# Designing a minibinder against a mycobacterial WXG100 protein

The site on this target, a WXG100 family type VII secretion target from Mycobacteriaceae, poses a problem of mixed chemistry. Aromatic and aliphatic side chains lie along its helices, interspersed with histidines, amides and acids. A 69-residue binder has to cover the greasy parts while accommodating their polar neighbours.

Target sequence: MGTGSDDAYTVDLDALDSLIDHMARFTRATDTNVDNIEAFVASMPWQGATEQAHKHWQAQWRSGVEDLQDGLRKIREGAKTAHENYSSAIKANLKMWEQ

Starting binder: MTEEEYAKLSPKEKKRERLRLFFIAQTESDIKEVEEIIEAKIKLNLPVEAGAYRLLNAAKEFLKMLKAQ

Folding the sequences together gives this model.
């Protein structure tokens, strides 16, 4: 029970970094895109859609982006810790081989 | 829209059609990106925010609306 797992060193740090990059790029780009989408939607002669359905859709989009931004902050903190733990393990291994 | 139908559009209508096609492609890309983010989080045993699924649903509904025009 109290034994740490070697699986702590099997975290795919490259995949974690790629995810962070992807979320950051996506959430940043989407803030700009929502404004452009709103302007375009306002110019369309909509068929079958109502103003209320459109506003609901946009609110869901913005809310989803906000949740992703909150998640990104949390993952960045965890990734910093994972990278620090990995670096410490590498330094210990390298010191062993130098002897 | 066919090439014949497009050719008959006014300049304003042609601009609107080009923007519609642009936003279809952008929305398809956004859907793919959110799906990739969700999949990556699952593979890393990270929680997926409920908002990721809300965003995905909203994007799919918008795409459906764009294609119906």
């Amino acid at each position: 029970m109290g034994t740490g797992s070697d699986d702590a060193y099997t975290v795919d740090l490259d995949a974690l970094d790629s995810l962070i990059d992807h979320m950051a790029r996506f959430t940043r780009a989407t803030d700009t895109n929502v404004d452009n989408i709103e302007a375009f939607v306002a110019s369309m002669p909509w068929q079958g859609a109502t103003e209320q359905a459109h506003k609901h859709w946009q609110a869901q989009w913005r809310s989803g982006v906000e949740d992703l931004q909150d998640g990104l902050r949390k993952i960045r903190e965890g990734a910093k810790t994972a990278h620090e733990n990995y670096s410490s393990a590498i330094k210990a291994n390298l010191k062993m081989w130098e002897q | 829209m066919t090439e014949e139908e497009y050719a008959k559009l006014s300049p304003k209508e042609k601009k609107r059609e080009r923007l519609r096609l642009f936003f279809i492609a952008q929305t398809e890309s956004d859907i793919k990106e959110v799906e990739e983010i969700i999949e990556a989080k699952i593979k890393l045993n990270l929680p997926v925010e409920a908002g990721a699924y809300r965003l995905l649903n909203a994007a799919k509904e918008f795409l459906k609306m764009l294609k119906a025009q």

Every structure here, and every gain, loss or tie, is a computational estimate rather than a measurement.

## The central aromatic patch and its rim

Round 1 puts Arg20Met, Phe23Leu and Leu55Met in the binder, which is expected to leave affinity about intact. Met20 reaches target Trp46, Leu23 lets go of target Asn36, and Met55 adds target Leu68 to its packing on Phe26, Trp61, Gly64 and Val65. Gains and losses may cancel, and the starting design stays.

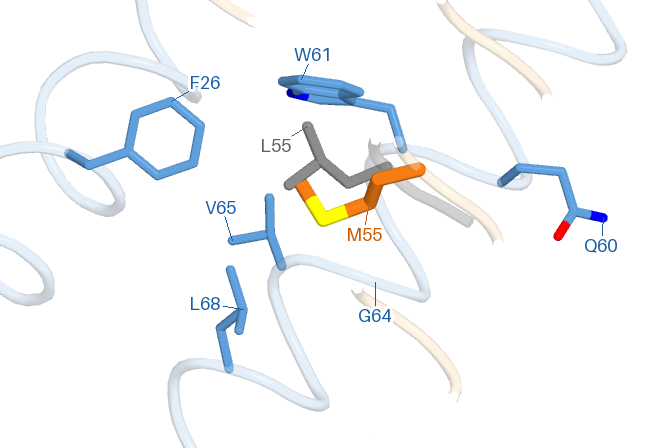
Leu55Met near target Phe26, Trp61 and Leu68, with the old side chain gray, the new one orange and target residues blue. Here and below, any dashes link polar atoms that lie close in one sampled model; a bond that most other predictions lack is treated as absent in the text.

Following Glu33Asp in round 2, the complex is predicted to be more stable. Both acids, on the binder's second helix, hydrogen-bond to target His22 and pack on Phe26. The contacts do not explain the gain, though a shorter side chain may give up less freedom on binding. This becomes the best design so far.

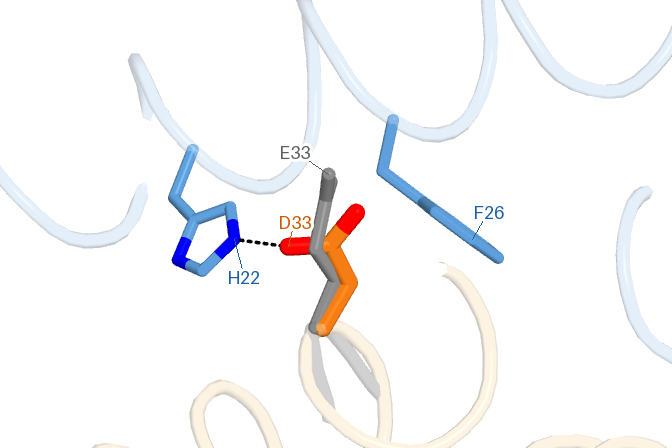
Glu33Asp beside target His22 and Phe26.

In round 3, the binder bearing Ala50Lys and Glu61Lys is modelled to stick about as well as the best design so far. On the third helix, Lys61 finds target Trp57, where the glutamate had no steady partner, but binder Phe62 loses that same ring. Neither swap is kept.

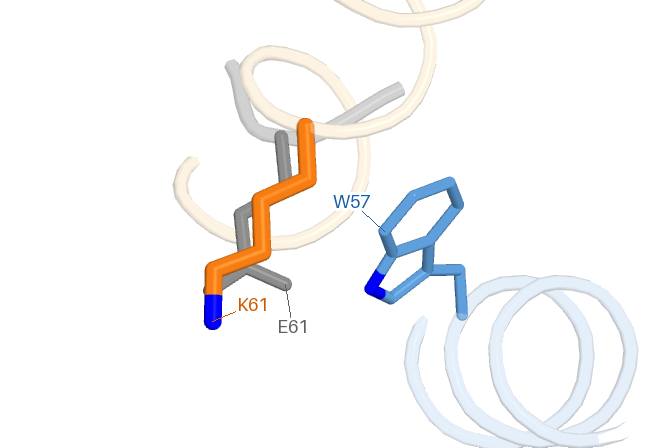
Glu61Lys beside target Trp57.

Round 4 tests Ala50Lys alone, and its predicted effect on binding is neutral. Like the alanine, the lysine only grazes target Asp67, so its charge apparently goes unused. Ala50 stays.

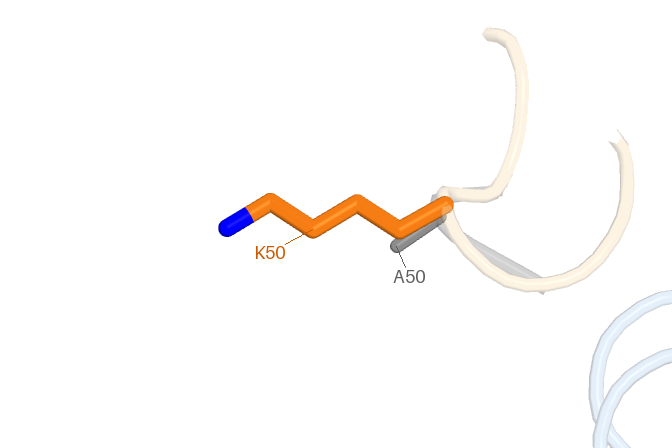
Ala50Lys, with no target residue near enough to draw.

Given Phe23Val and Ala59Ser in round 5, the model would expect essentially unaltered binding. The smaller residue 23 loosens on target Asn36, Ile37 and Phe40, as does residue 59 on target Trp61. New packing by binder Arg16, Leu19 and Phe22 may compensate. The swaps are dropped.

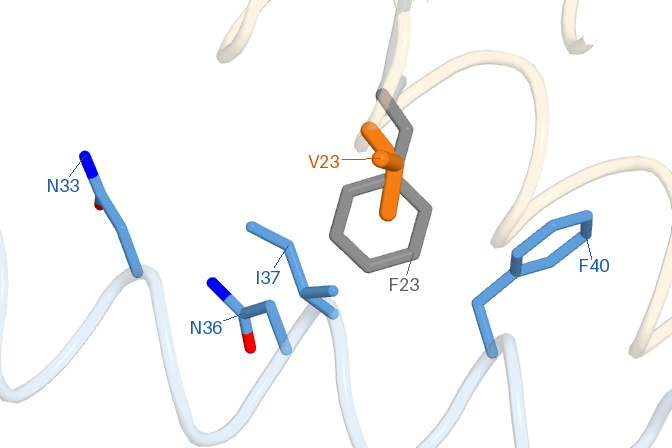
Phe23Val near target Asn36, Ile37 and Phe40.

## The aliphatic patch and the binder's loop

Round 6 places Leu44Arg, Ala50Lys and Glu61Lys in the binder, which is expected to lower affinity sharply. Leu44 packs on target Ala15, Leu16 and Leu19, whereas arginine retains only Ala15. The two lysines were tolerated together earlier, so trading this hydrophobic contact for a charge is the likely cause. Nothing is kept.

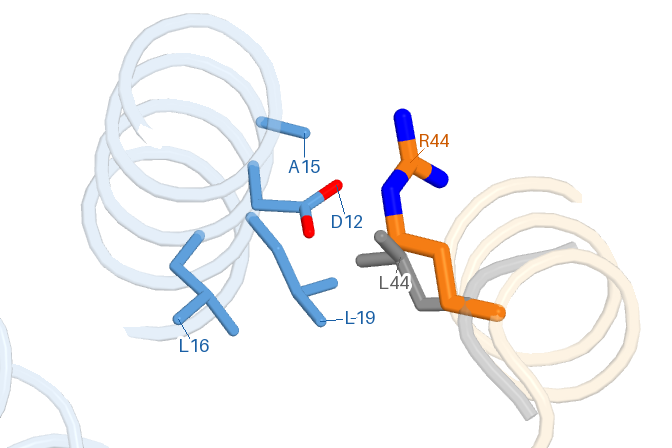
Leu44Arg near target Ala15, Leu16 and Leu19.

Following Arg16Met, Glu49Arg and Gly51Ala in round 7, the modelled complex is far less stable. Met16 adds target Phe40. In the loop, Arg49 trades packing on target Asp67 and Leu68 for salt bridges to Asp67 and Asp70, but approaches the positive Lys74. Ala51 loses the glycine's backbone hydrogen bond to Asp67. Either repulsion or the lost bond could be responsible, and all three swaps are discarded.

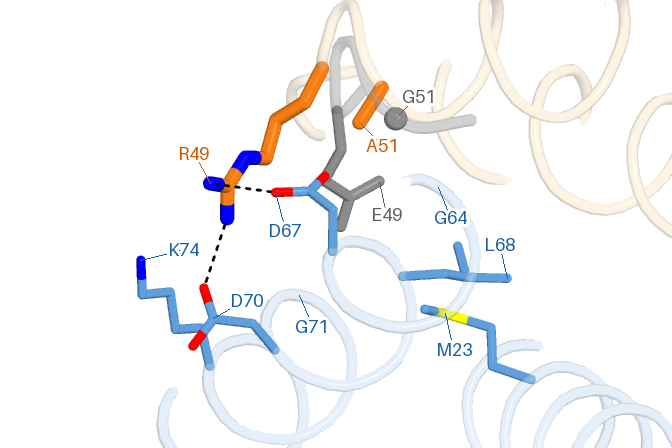
Glu49Arg and Gly51Ala near target Asp67, Asp70 and Lys74.

In round 8, the binder bearing Asp30Leu and Leu55Lys is predicted to stick far worse than the best design so far. Both original residues pack on target Phe26 and Trp61, and the variant cannot be placed reliably. Burying a lysine there is plausibly costly, but the discarded swaps are not tested separately.

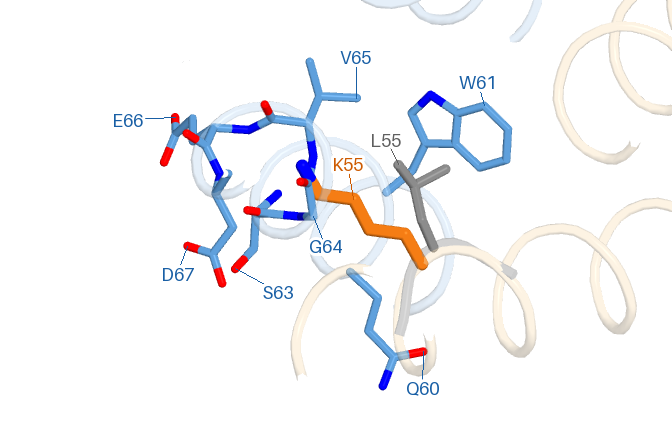
Leu55Lys laid onto the earlier pose, near target Trp61, Gly64 and Val65.

Round 9 tries Ala40Leu, and its computed effect on binding is strongly negative. The alanine only brushes target Leu19, while leucine packs against it. That added contact does not explain the loss, though crowding might. Ala40 stays.

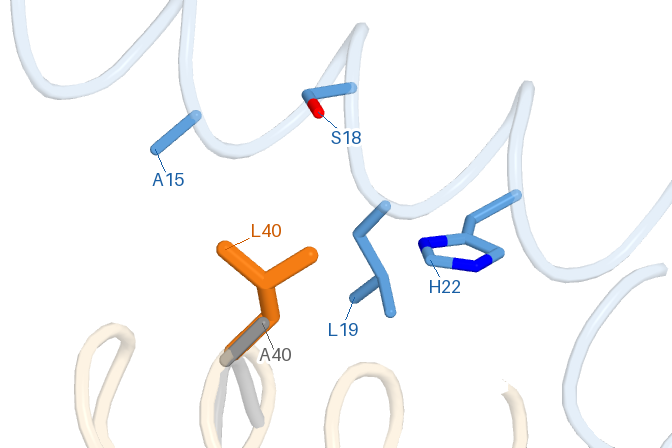
Ala40Leu near target Leu19 and His22.

Given Glu49Lys, Ala59Tyr and Gln69Glu in round 10, the model would expect diminished binding. Lys49 gives up packing for a salt bridge to target Asp70, again close to Lys74. Tyr59 adds target Phe26 and a hydrogen bond to Trp61, while residue 69 moves from target Trp46 to Met44. No single swap can be blamed, and none is kept.

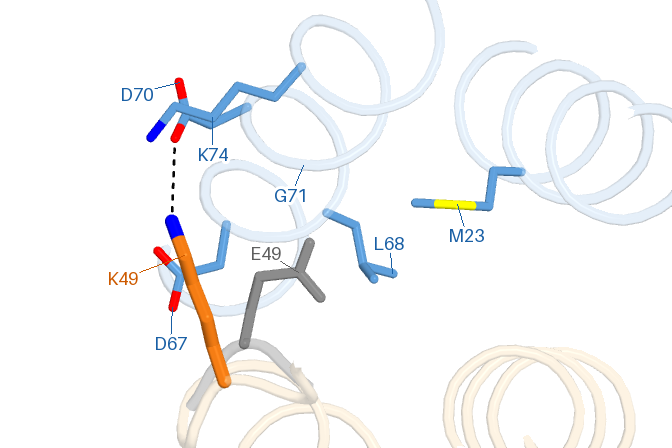
Glu49Lys near target Asp70 and Lys74.

## Around target His54 and Trp57

In round 11, Phe62Tyr in the binder is expected to leave affinity largely intact. The phenylalanine packs on target Ile37 and Trp57. Tyrosine adds Val41, His54, Gln58 and Trp61, and hydrogen-bonds to the His54 backbone. The cost of burying a hydroxyl may offset this, and the swap is not adopted.

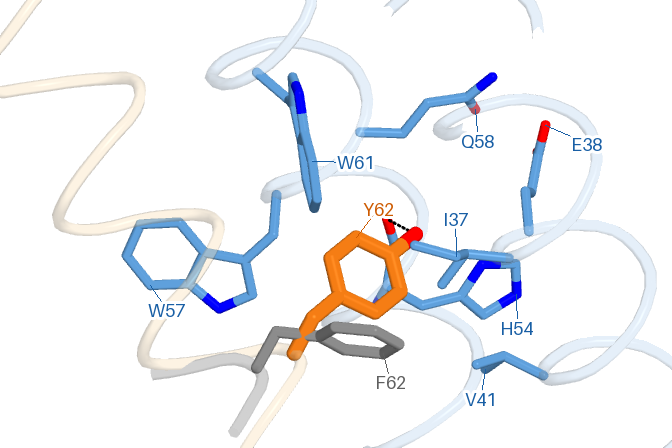
Phe62Tyr among target Ile37, His54, Trp57 and Gln58.

Following Glu61Lys, Phe62Tyr and Met65Gln in round 12, the complex is predicted to be more stable. Lys61 gains target Trp57, and Gln65 adds it to the methionine's contact with His54. Tyr62 hydrogen-bonds to target Glu38 and the backbones of His54 and Gln58. The first two swaps brought no gain earlier, suggesting a role for Gln65 or for the combination. All three enter the best design so far.

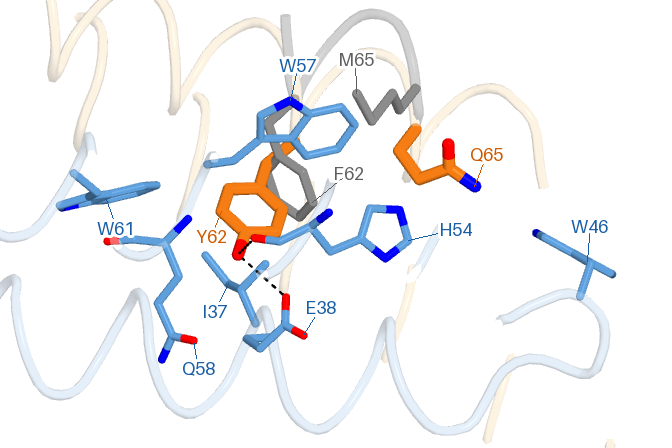
Phe62Tyr and Met65Gln near target Glu38, His54 and Trp57.

In round 13, the binder bearing Leu44Glu and Gln65Asn is modelled to stick far worse than the best design so far. Glu44 loses target Leu16 and Leu19 and sits near the like-charged Asp12. Asn65 hydrogen-bonds to target His54, but binder Tyr62 loses its bonds to Glu38 and the His54 backbone. The result echoes Leu44Arg, although Asn65 may contribute. Both swaps are dropped.

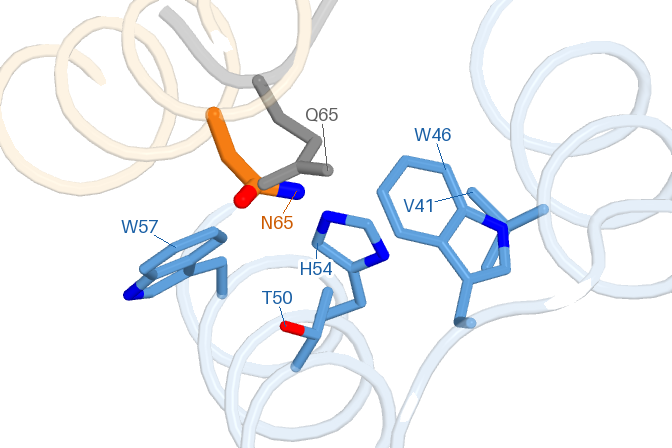
Gln65Asn near target His54 and Trp57.

Round 14 pairs Arg54Ile with Tyr62Glu, and the predicted effect on binding is positive. Ile54 packs on target Gln60, giving up a hydrogen bond to Ser63 and a salt bridge to Asp67. Glu62 packs less widely than tyrosine but hydrogen-bonds to target His54 and Gln58. Elsewhere, binder Thr27 and Asp30 gain hydrogen bonds to target Asn33 and Thr30, respectively. A better polar match may explain the gain, though neither swap is isolated. Both are carried forward.

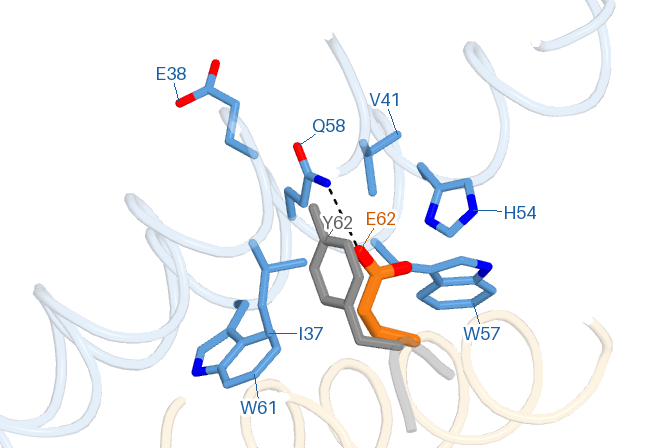
Tyr62Glu near target His54, Gln58 and Trp61.

## The flanks, including target Phe40

Given Arg20His, Leu46Tyr and Glu49Met in round 15, the model would expect greatly diminished binding. Beforehand, Arg20 packs on target Phe40, Leu46 skims target Leu16 and Leu19, and Glu49 rests on target Asp67 and Gly71. The variant has no trustworthy placement, so the cause is unresolved. It is set aside.

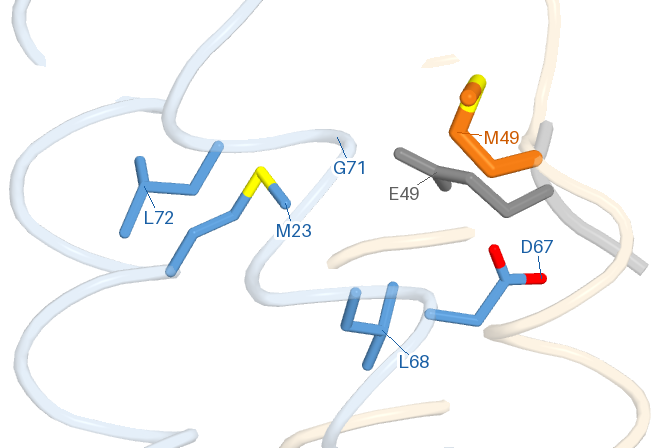
Glu49Met laid onto the earlier pose, near target Asp67, Leu68 and Gly71.

In round 16, Phe23Ile and Ala59Leu in the binder are expected to leave affinity much the same. Ile23 preserves packing on target Asn36, Ile37 and Phe40, and Leu59 still meets target Trp61. Both positions appear accommodating, and neither swap is kept.

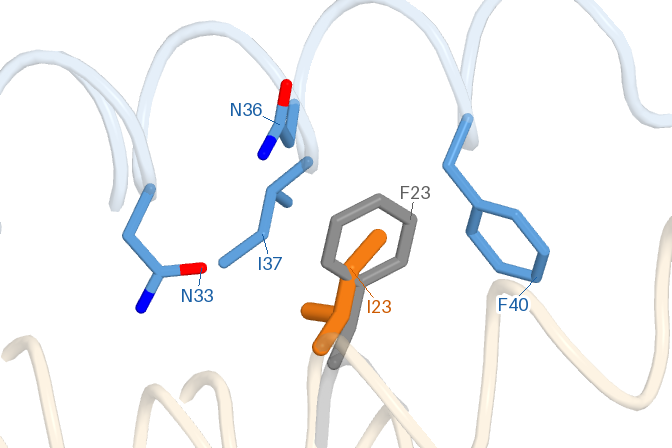
Phe23Ile beside target Asn36, Ile37 and Phe40.

## What this target wants

The best design overall comes from round 14 and differs from the start by Glu33Asp, Arg54Ile, Glu61Lys, Phe62Glu and Met65Gln. It is predicted to bind far better than the starting design, with a confidently modelled interface.

Final binder: MTEEEYAKLSPKEKKRERLRLFFIAQTESDIKDVEEIIEAKIKLNLPVEAGAYILLNAAKKELKQLKAQ

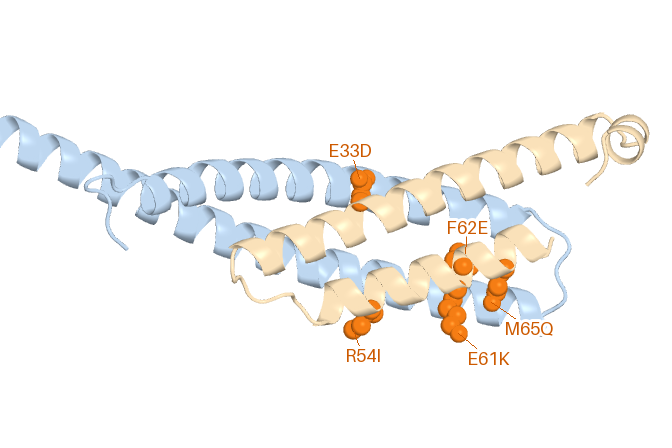
The final complex, with the target pale blue, the binder pale orange and side chains changed from the start as orange spheres.

The predictions favor hydrophobic residues at binder position 44, against target Ala15 and Leu19, and at 55, against target Phe26 and Trp61. The untested binder Ile37 also packs on Phe26. Binder position 23 covers target Ile37 and Phe40 and appears to accept several nonpolar shapes.

Around this packing, they favor hydrogen-bonding groups: binder Asp33 for target His22, Glu62 for His54 and Gln58, and Gln65 for His54. Binder Ile54 and Lys61 add packing on target Gln60 and Trp57. Of the retained swaps, only Glu33Asp shows a predicted benefit on its own.

The predictions argue against leucine at binder position 40, charge at 44 and, less certainly, lysine at 55. Binder Glu49 and Gly51 are safest left alone, although they were only changed alongside other residues. Extra contacts or salt bridges do not by themselves signal stronger predicted binding.